Researcher: The target is bacterial plastocyanin: MKPDKKTGLALTLLAALAAPLPAPAAAPAQVTVSIAGFAYGPAGLTVRPGTEVTWINHDQVPHTVTSRTGKPLASPALDTDDRYSHTFTQAGDFEYYCTVHPFMSGVVHVRQ

The starting minibinder is: SEKEEALEIAKEELNKLEAEVMRRVTERLMRAGASRRIIFRVQKRIVEIFEKLREEVEEAILNA

Predicted structure:
Amino acid sequence: MKPDKKTGLALTLLAALAAPLPAPAAAPAQVTVSIAGFAYGPAGLTVRPGTEVTWINHDQVPHTVTSRTGKPLASPALDTDDRYSHTFTQAGDFEYYCTVHPFMSGVVHVRQ
Amino acid sequence: SEKEEALEIAKEELNKLEAEVMRRVTERLMRAGASRRIIFRVQKRIVEIFEKLREEVEEAILNA
């Protein structure tokens, strides 16, 4: 009795459990605030947690971005075209001003 | 309240006016070749005058 080689076509049930590919991670949200004409533009800004906000000084005089409560915003003096960035990770209202020109004010609202 | 609303209006309008004065004076001084020291001294005095002006306007509203 010779053992025959099994060359039978087995119907291979390919149960590929294809887990869905993870969605590509969203790029971090980024928002720019212009400092021009002794004002922040926009002065009121609403973002989600994880947003990076960048201030850019377009004025010919220095400005700052400074939290009224001391944290988290503490820019150096920003000369013309200088930038300052902060990533907001906690929900809340973050009021800020210019230490050189205290009438200049803004707020970042961080909302889920 | 009427007083709270008046205070908010006065603050908003005085801040807008301070920004306009600051911008116009700074631009004219720069165009005239004023030194940075003179420009910053003038800006500081404008800030101080408007701070006093806000205090006096607020007092007038609260004492009405």

Modeller: All the structures and effects we discuss come from computation, with none measured by experiment.

Researcher: What does E18W+V47F do, with one substitution in each of the binder's helices?

Modeller: It is predicted to be strongly deleterious. Binder E18 originally lies against target F103, and binder V47 against target P102. With both aromatics present, there is no reliable placement of the binder. The rings may be too bulky here, though either could be responsible. The starting design remains the baseline.

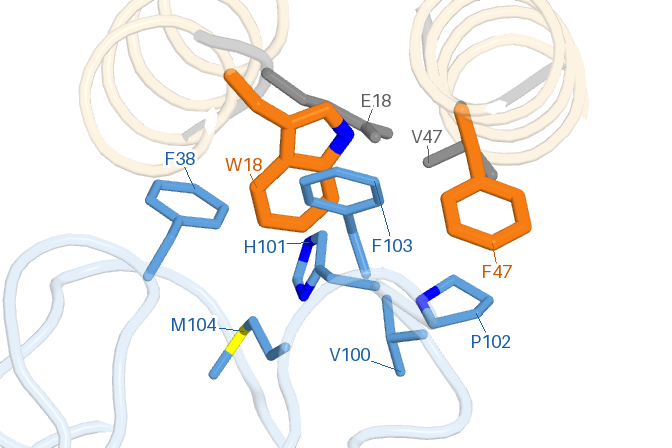
E18W+V47F near target F38, H101, P102 and F103, with old side chains in gray, new ones in orange and target residues in blue. Each close-up shows one of several predicted models, with close polar atoms joined by dashes; the text goes by what most predictions agree on, which may be fewer bonds.

Researcher: How about N15E+A34V, in helix 1 and the binder's loop?

Modeller: Predicted affinity decreases sharply. Binder N15 only grazes target F103, and the glutamate just brushes target F103 and S105. Position 34 has no lasting target contact with either side chain. The contacts don't explain the loss, and the pair is dropped.

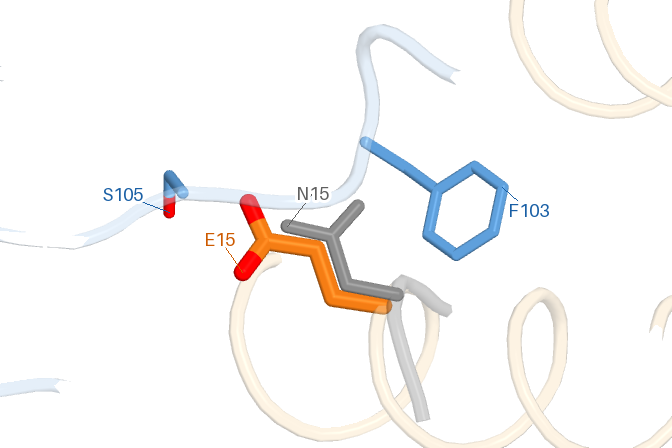
N15E beside target F103 and S105.

Researcher: What happens with M22A, in helix 1?

Modeller: The modelled interaction gets much weaker, so the methionine stays. Its long, flexible, nonpolar side chain lies against target F38, H101 and F103, while alanine reaches only F38. Binder A19 also loses touch with target F103. I infer that methionine fills a space among these rings that a methyl group cannot.

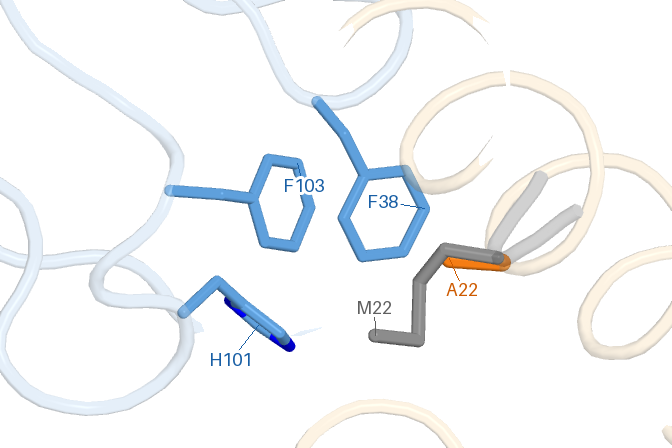
M22A with target F38, H101 and F103.

Researcher: And A19Y+Q43R, in helices 1 and 2?

Modeller: That pair badly underperforms in silico and is discarded. In the baseline, binder A19 rests against target F103, and binder Q43 hydrogen-bonds to target H101. The variant cannot be placed with confidence. Both side chains grow, so crowding is plausible, but their effects can't be separated.

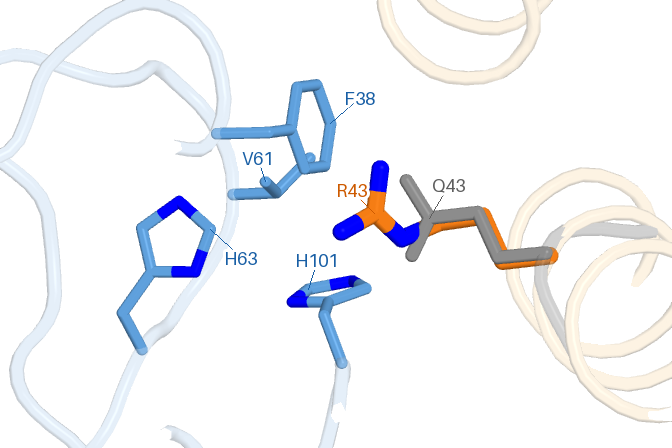
Q43R laid onto the earlier design's pose, with target F38, V61, H63 and H101.

Researcher: What about glutamine in both helices, T26Q+F40Q?

Modeller: This is predicted to be highly deleterious. Binder T26 lightly touches target F38 and V61, while binder F40 has no consistent target contact. The variant's binding position is uncertain. Long polar side chains may suit this largely nonpolar area poorly, though neither is tested alone. The baseline stands.

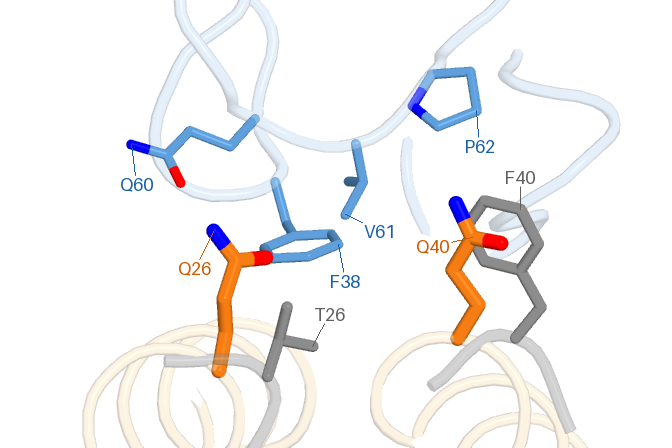
T26Q+F40Q near target F38, Q60, V61 and P62.

Researcher: How does N15F+E18D fare, both in helix 1?

Modeller: Predicted affinity falls steeply, and neither is kept. In the baseline, binder N15 skims target F103 and binder E18 lies against it, but the variant has no dependable pose. Aspartate keeps the charge with less reach and less tendency to form a helix, while phenylalanine adds bulk. Either could matter.

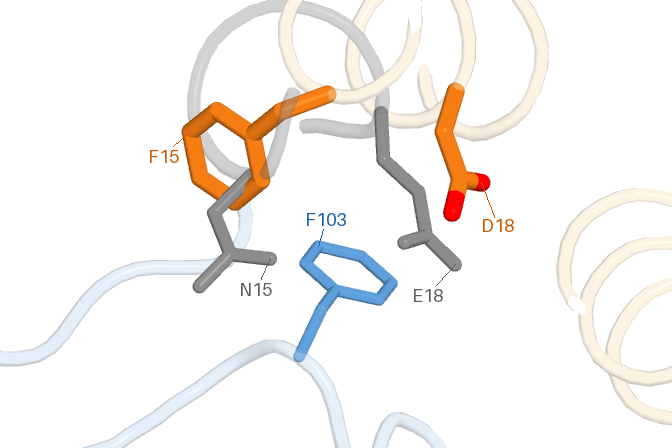
N15F+E18D beside target F103.

Researcher: What comes of M30I+F40M, in helices 1 and 2?

Modeller: It outperforms the baseline in silico and replaces it. Binder I30 keeps the contact that methionine made with target Q60. Binder M40 settles against target P62, whereas the phenylalanine had no steady partner. A flexible nonpolar chain may fit the proline ring more easily, but the gain belongs to the pair, since neither substitution is tested alone.

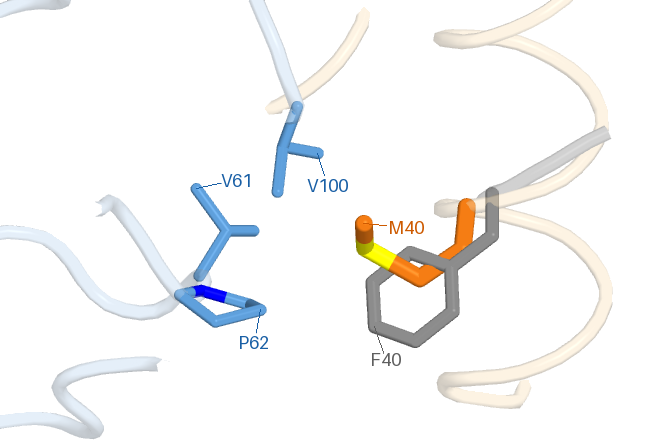
F40M with target V61, P62 and V100.

Researcher: On that baseline, what does E18L+R54Y do?

Modeller: The modelled interaction becomes far weaker, and the pair is rejected. Binder E18 in helix 1 sits against target F103, which binder R54 in helix 2 only grazes. The variant has no trustworthy pose. Hydrophobic side chains might seem natural beside a phenylalanine, but this pair also removes charges that could help stabilize the binder.

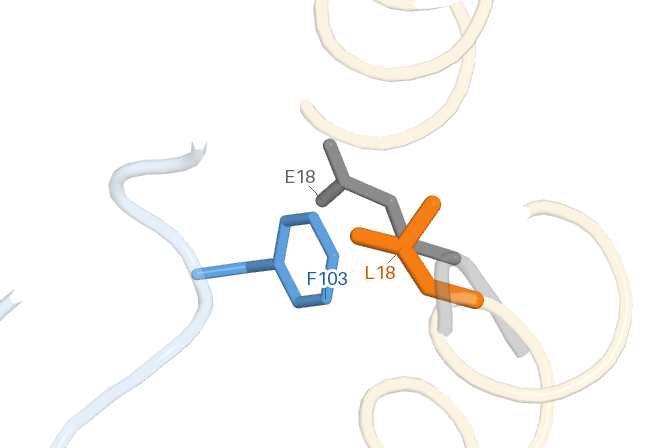
E18L beside target F103.

Researcher: What about T26I by itself?

Modeller: It is predicted to be deleterious, so threonine stays. In the current baseline, binder T26 rests against target F38. Isoleucine does too, but binder R23 and Q43 lose their contacts with that ring. The larger side chain may take up room that its neighbours need.

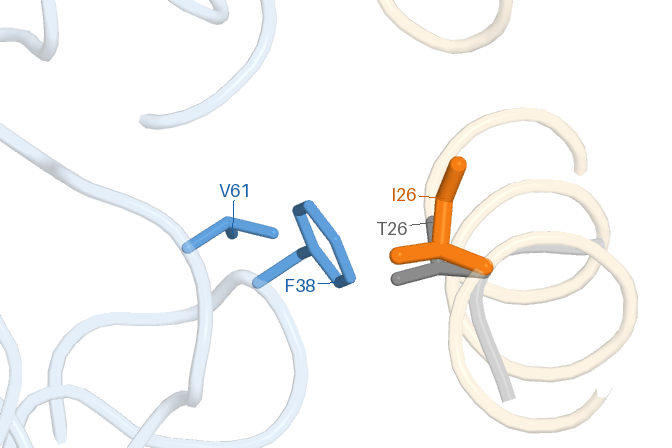
T26I with target F38 and V61.

Researcher: And Q43N, in helix 2?

Modeller: Predicted affinity increases. Binder Q43 touches target F38 and hydrogen-bonds to target H101. Asparagine, shorter by one methylene, gives up F38 but keeps the hydrogen bond and also nestles against H101. The shorter amide seems to match the distance to the histidine better. The baseline now carries M30I+F40M+Q43N.

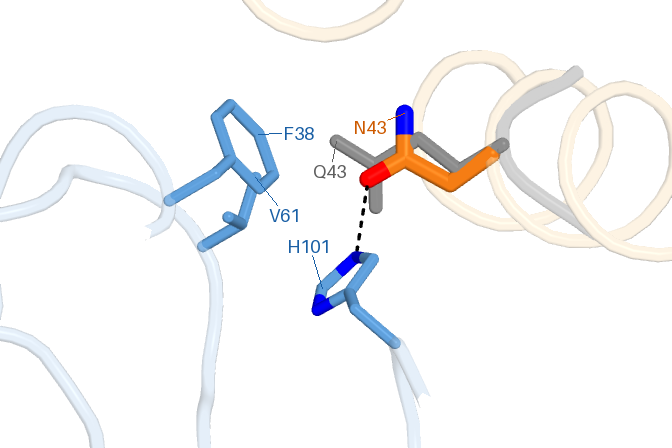
Q43N with target F38, V61 and H101.

Researcher: What is the effect of L7K+M22A, both in helix 1?

Modeller: It underperforms in silico and is set aside. Position 7 has no regular target contact as leucine or lysine. Binder A22 keeps target F38 but loses H101 and F103. Binder R23, which in this baseline touches target G37 and hydrogen-bonds to its backbone, loses both interactions. The decline is consistent with the earlier result for M22A alone.

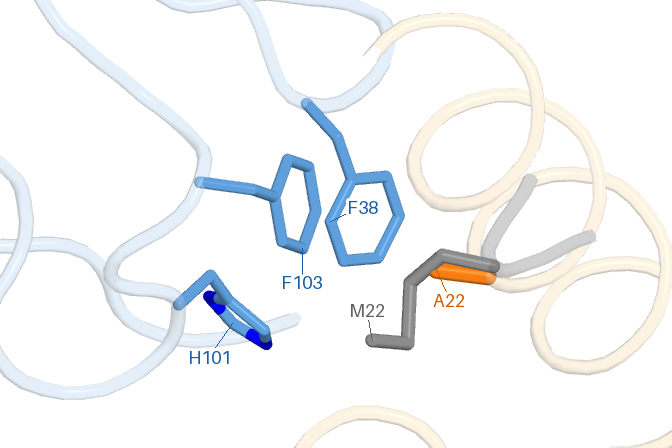
M22A among target F38, H101 and F103.

Researcher: What does E18A do on its own?

Modeller: The modelled interaction weakens greatly, so glutamate is retained. Binder residue 18 still touches target F103 as alanine, so the contacts don't account for the loss. Glutamate's reach, its charge or both may matter, which would also fit the paired steps with tryptophan, aspartate and leucine here.

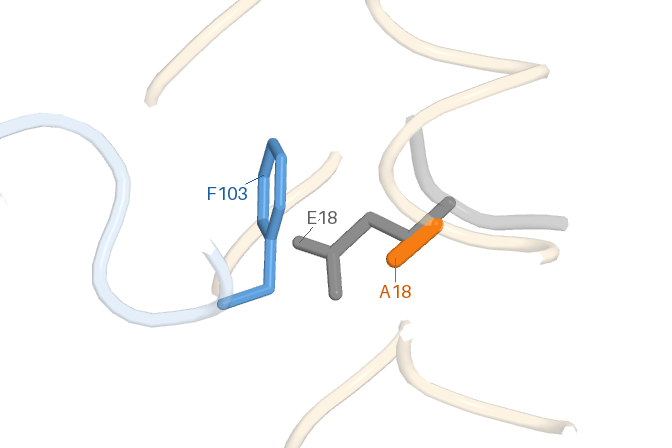
E18A next to target F103.

Researcher: And its neighbour, with A19L?

Modeller: That is predicted to be severely deleterious and isn't carried forward. Binder A19 sits against target F103, and with leucine no convincing complex emerges. Helix 1 probably comes so close to the target here that only a small side chain fits, in keeping with the pair that contained A19Y.

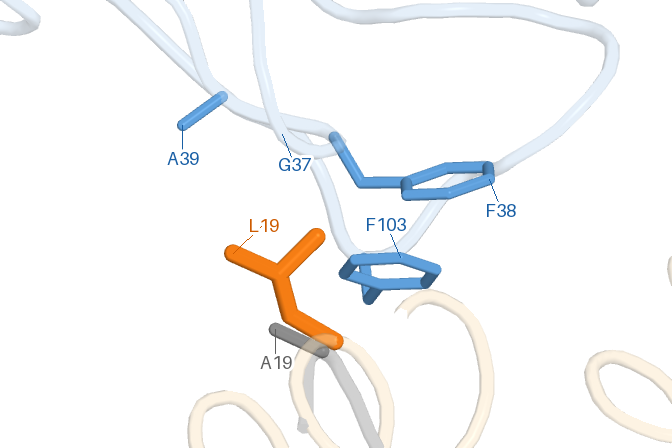
A19L laid onto the earlier design's pose, with target G37, F38, A39 and F103.

Researcher: How does M22A+V57A turn out?

Modeller: Predicted affinity decreases, leaving the baseline unchanged. Binder position 57, in helix 2, makes no sustained target contact before or after. Binder A22 again reaches target F38 without H101 or F103, and binder R23 loses its hydrogen bond to the backbone of target G37. The missing methionine is the likelier cause.

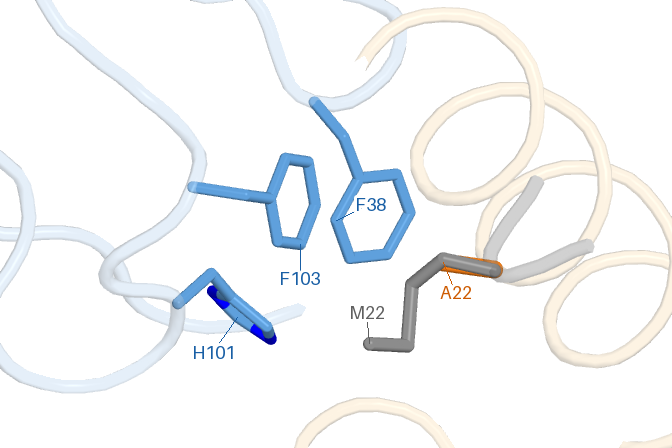
M22A facing target F38, H101 and F103.

Researcher: And M22A+R31E, which includes a charge reversal in helix 1?

Modeller: It underperforms by a wide margin in silico and is dropped. The binder shifts on the target, its residue 22 retains only target F38, and the hydrogen bond from binder R23 to target G37 disappears. Position 31 has no stable target contact with either charge, so any added harm from R31E is presumably indirect.

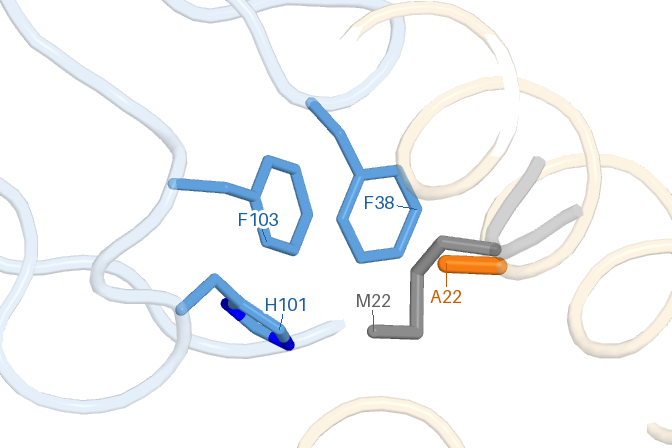
M22A alongside target F38, H101 and F103.

Researcher: What happens with T26W?

Modeller: The modelled interaction is much weaker, so binder T26 remains. Tryptophan still meets target F38, but binder N43 no longer fits snugly against target H101. As with isoleucine, the larger residue keeps its own contact while others suffer, which suggests that space here is limited.

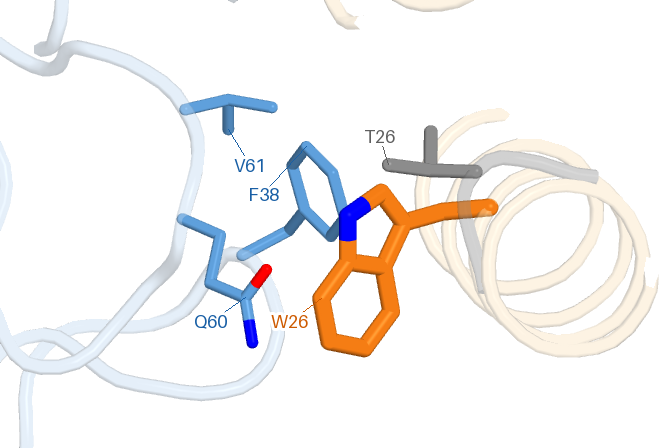
T26W with target F38, Q60 and V61.

Researcher: What about N43L+E51F, both in helix 2?

Modeller: Predicted affinity drops substantially, and the baseline holds. Binder L43 touches target F38 and V61 instead of H101, and it has no polar group for the hydrogen bond. Binder T26 also loses target F38, and binder V47 loses target P102. Position 51 has no persistent target contact either way. I suspect the loss of the amide, although E51F may contribute.

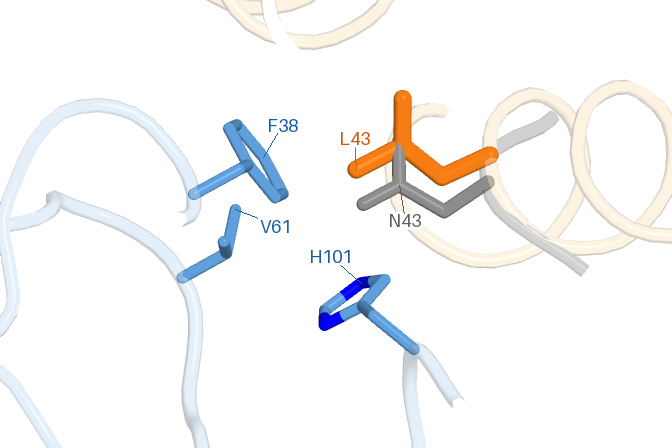
N43L with target F38, V61 and H101.

Researcher: And M22A+L62E?

Modeller: It is predicted to be deleterious and is not adopted. Binder position 62, near the end of helix 2, has no steady target partner with either residue. Binder A22 holds only target F38, and binder R23 loses its hydrogen bond to target G37. Binder V47 gains a contact with target F103, but apparently not enough to compensate.

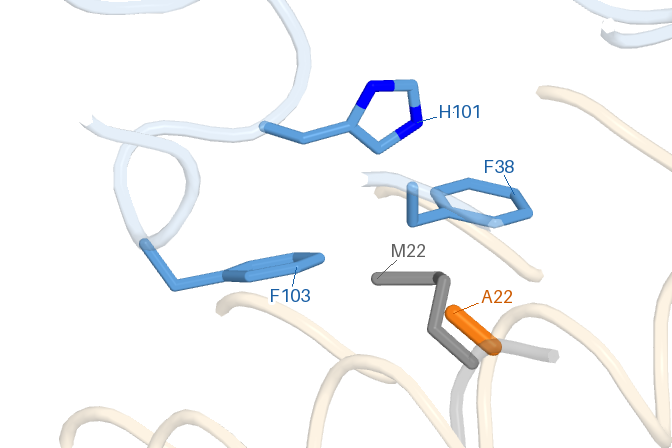
M22A near target F38, H101 and F103.

Researcher: Which design comes out best overall?

Modeller: The one with M30I+F40M+Q43N, which far outperforms the starting design in silico and has a confidently predicted interface. Its sequence is: SEKEEALEIAKEELNKLEAEVMRRVTERLIRAGASRRIIMRVNKRIVEIFEKLREEVEEAILNA

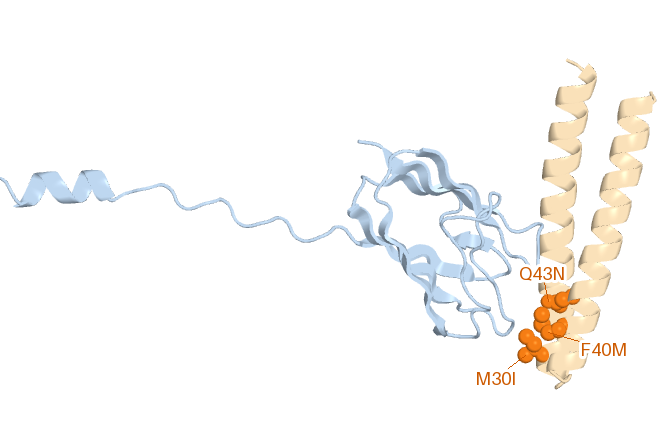
The whole final complex, with the target in pale blue, the binder in pale orange and the side chains changed by M30I+F40M+Q43N as orange spheres.

Researcher: So what does this target want from a binder?

Modeller: The predictions favor a close fit to the target's loops around F38, H101 and F103. In binder helix 1, that means a long nonpolar side chain at 22, where methionine spans those rings, and a small one at 19, where alanine meets target F103. Glutamate is preferred at 18, also against F103, and compact threonine at 26, against target F38.

In binder helix 2, they favor a short amide at 43 that both touches and hydrogen-bonds to target H101. Binder M40 against target V61 and P62 is favored together with helix 1's I30 against target Q60. The final model also has binder V47 against target P102, binder R23 hydrogen-bonding to the backbone of target G37, and a salt bridge from binder R36 to target D79, though no step tests these residues individually.

The predictions argue against trimming binder M22, enlarging A19 or T26, replacing E18 and, less certainly, making position 43 hydrophobic. Although the site is rich in rings, every step that adds an aromatic side chain lowers predicted affinity, so the favored side chains are those sized to the available space that leave neighbouring contacts intact.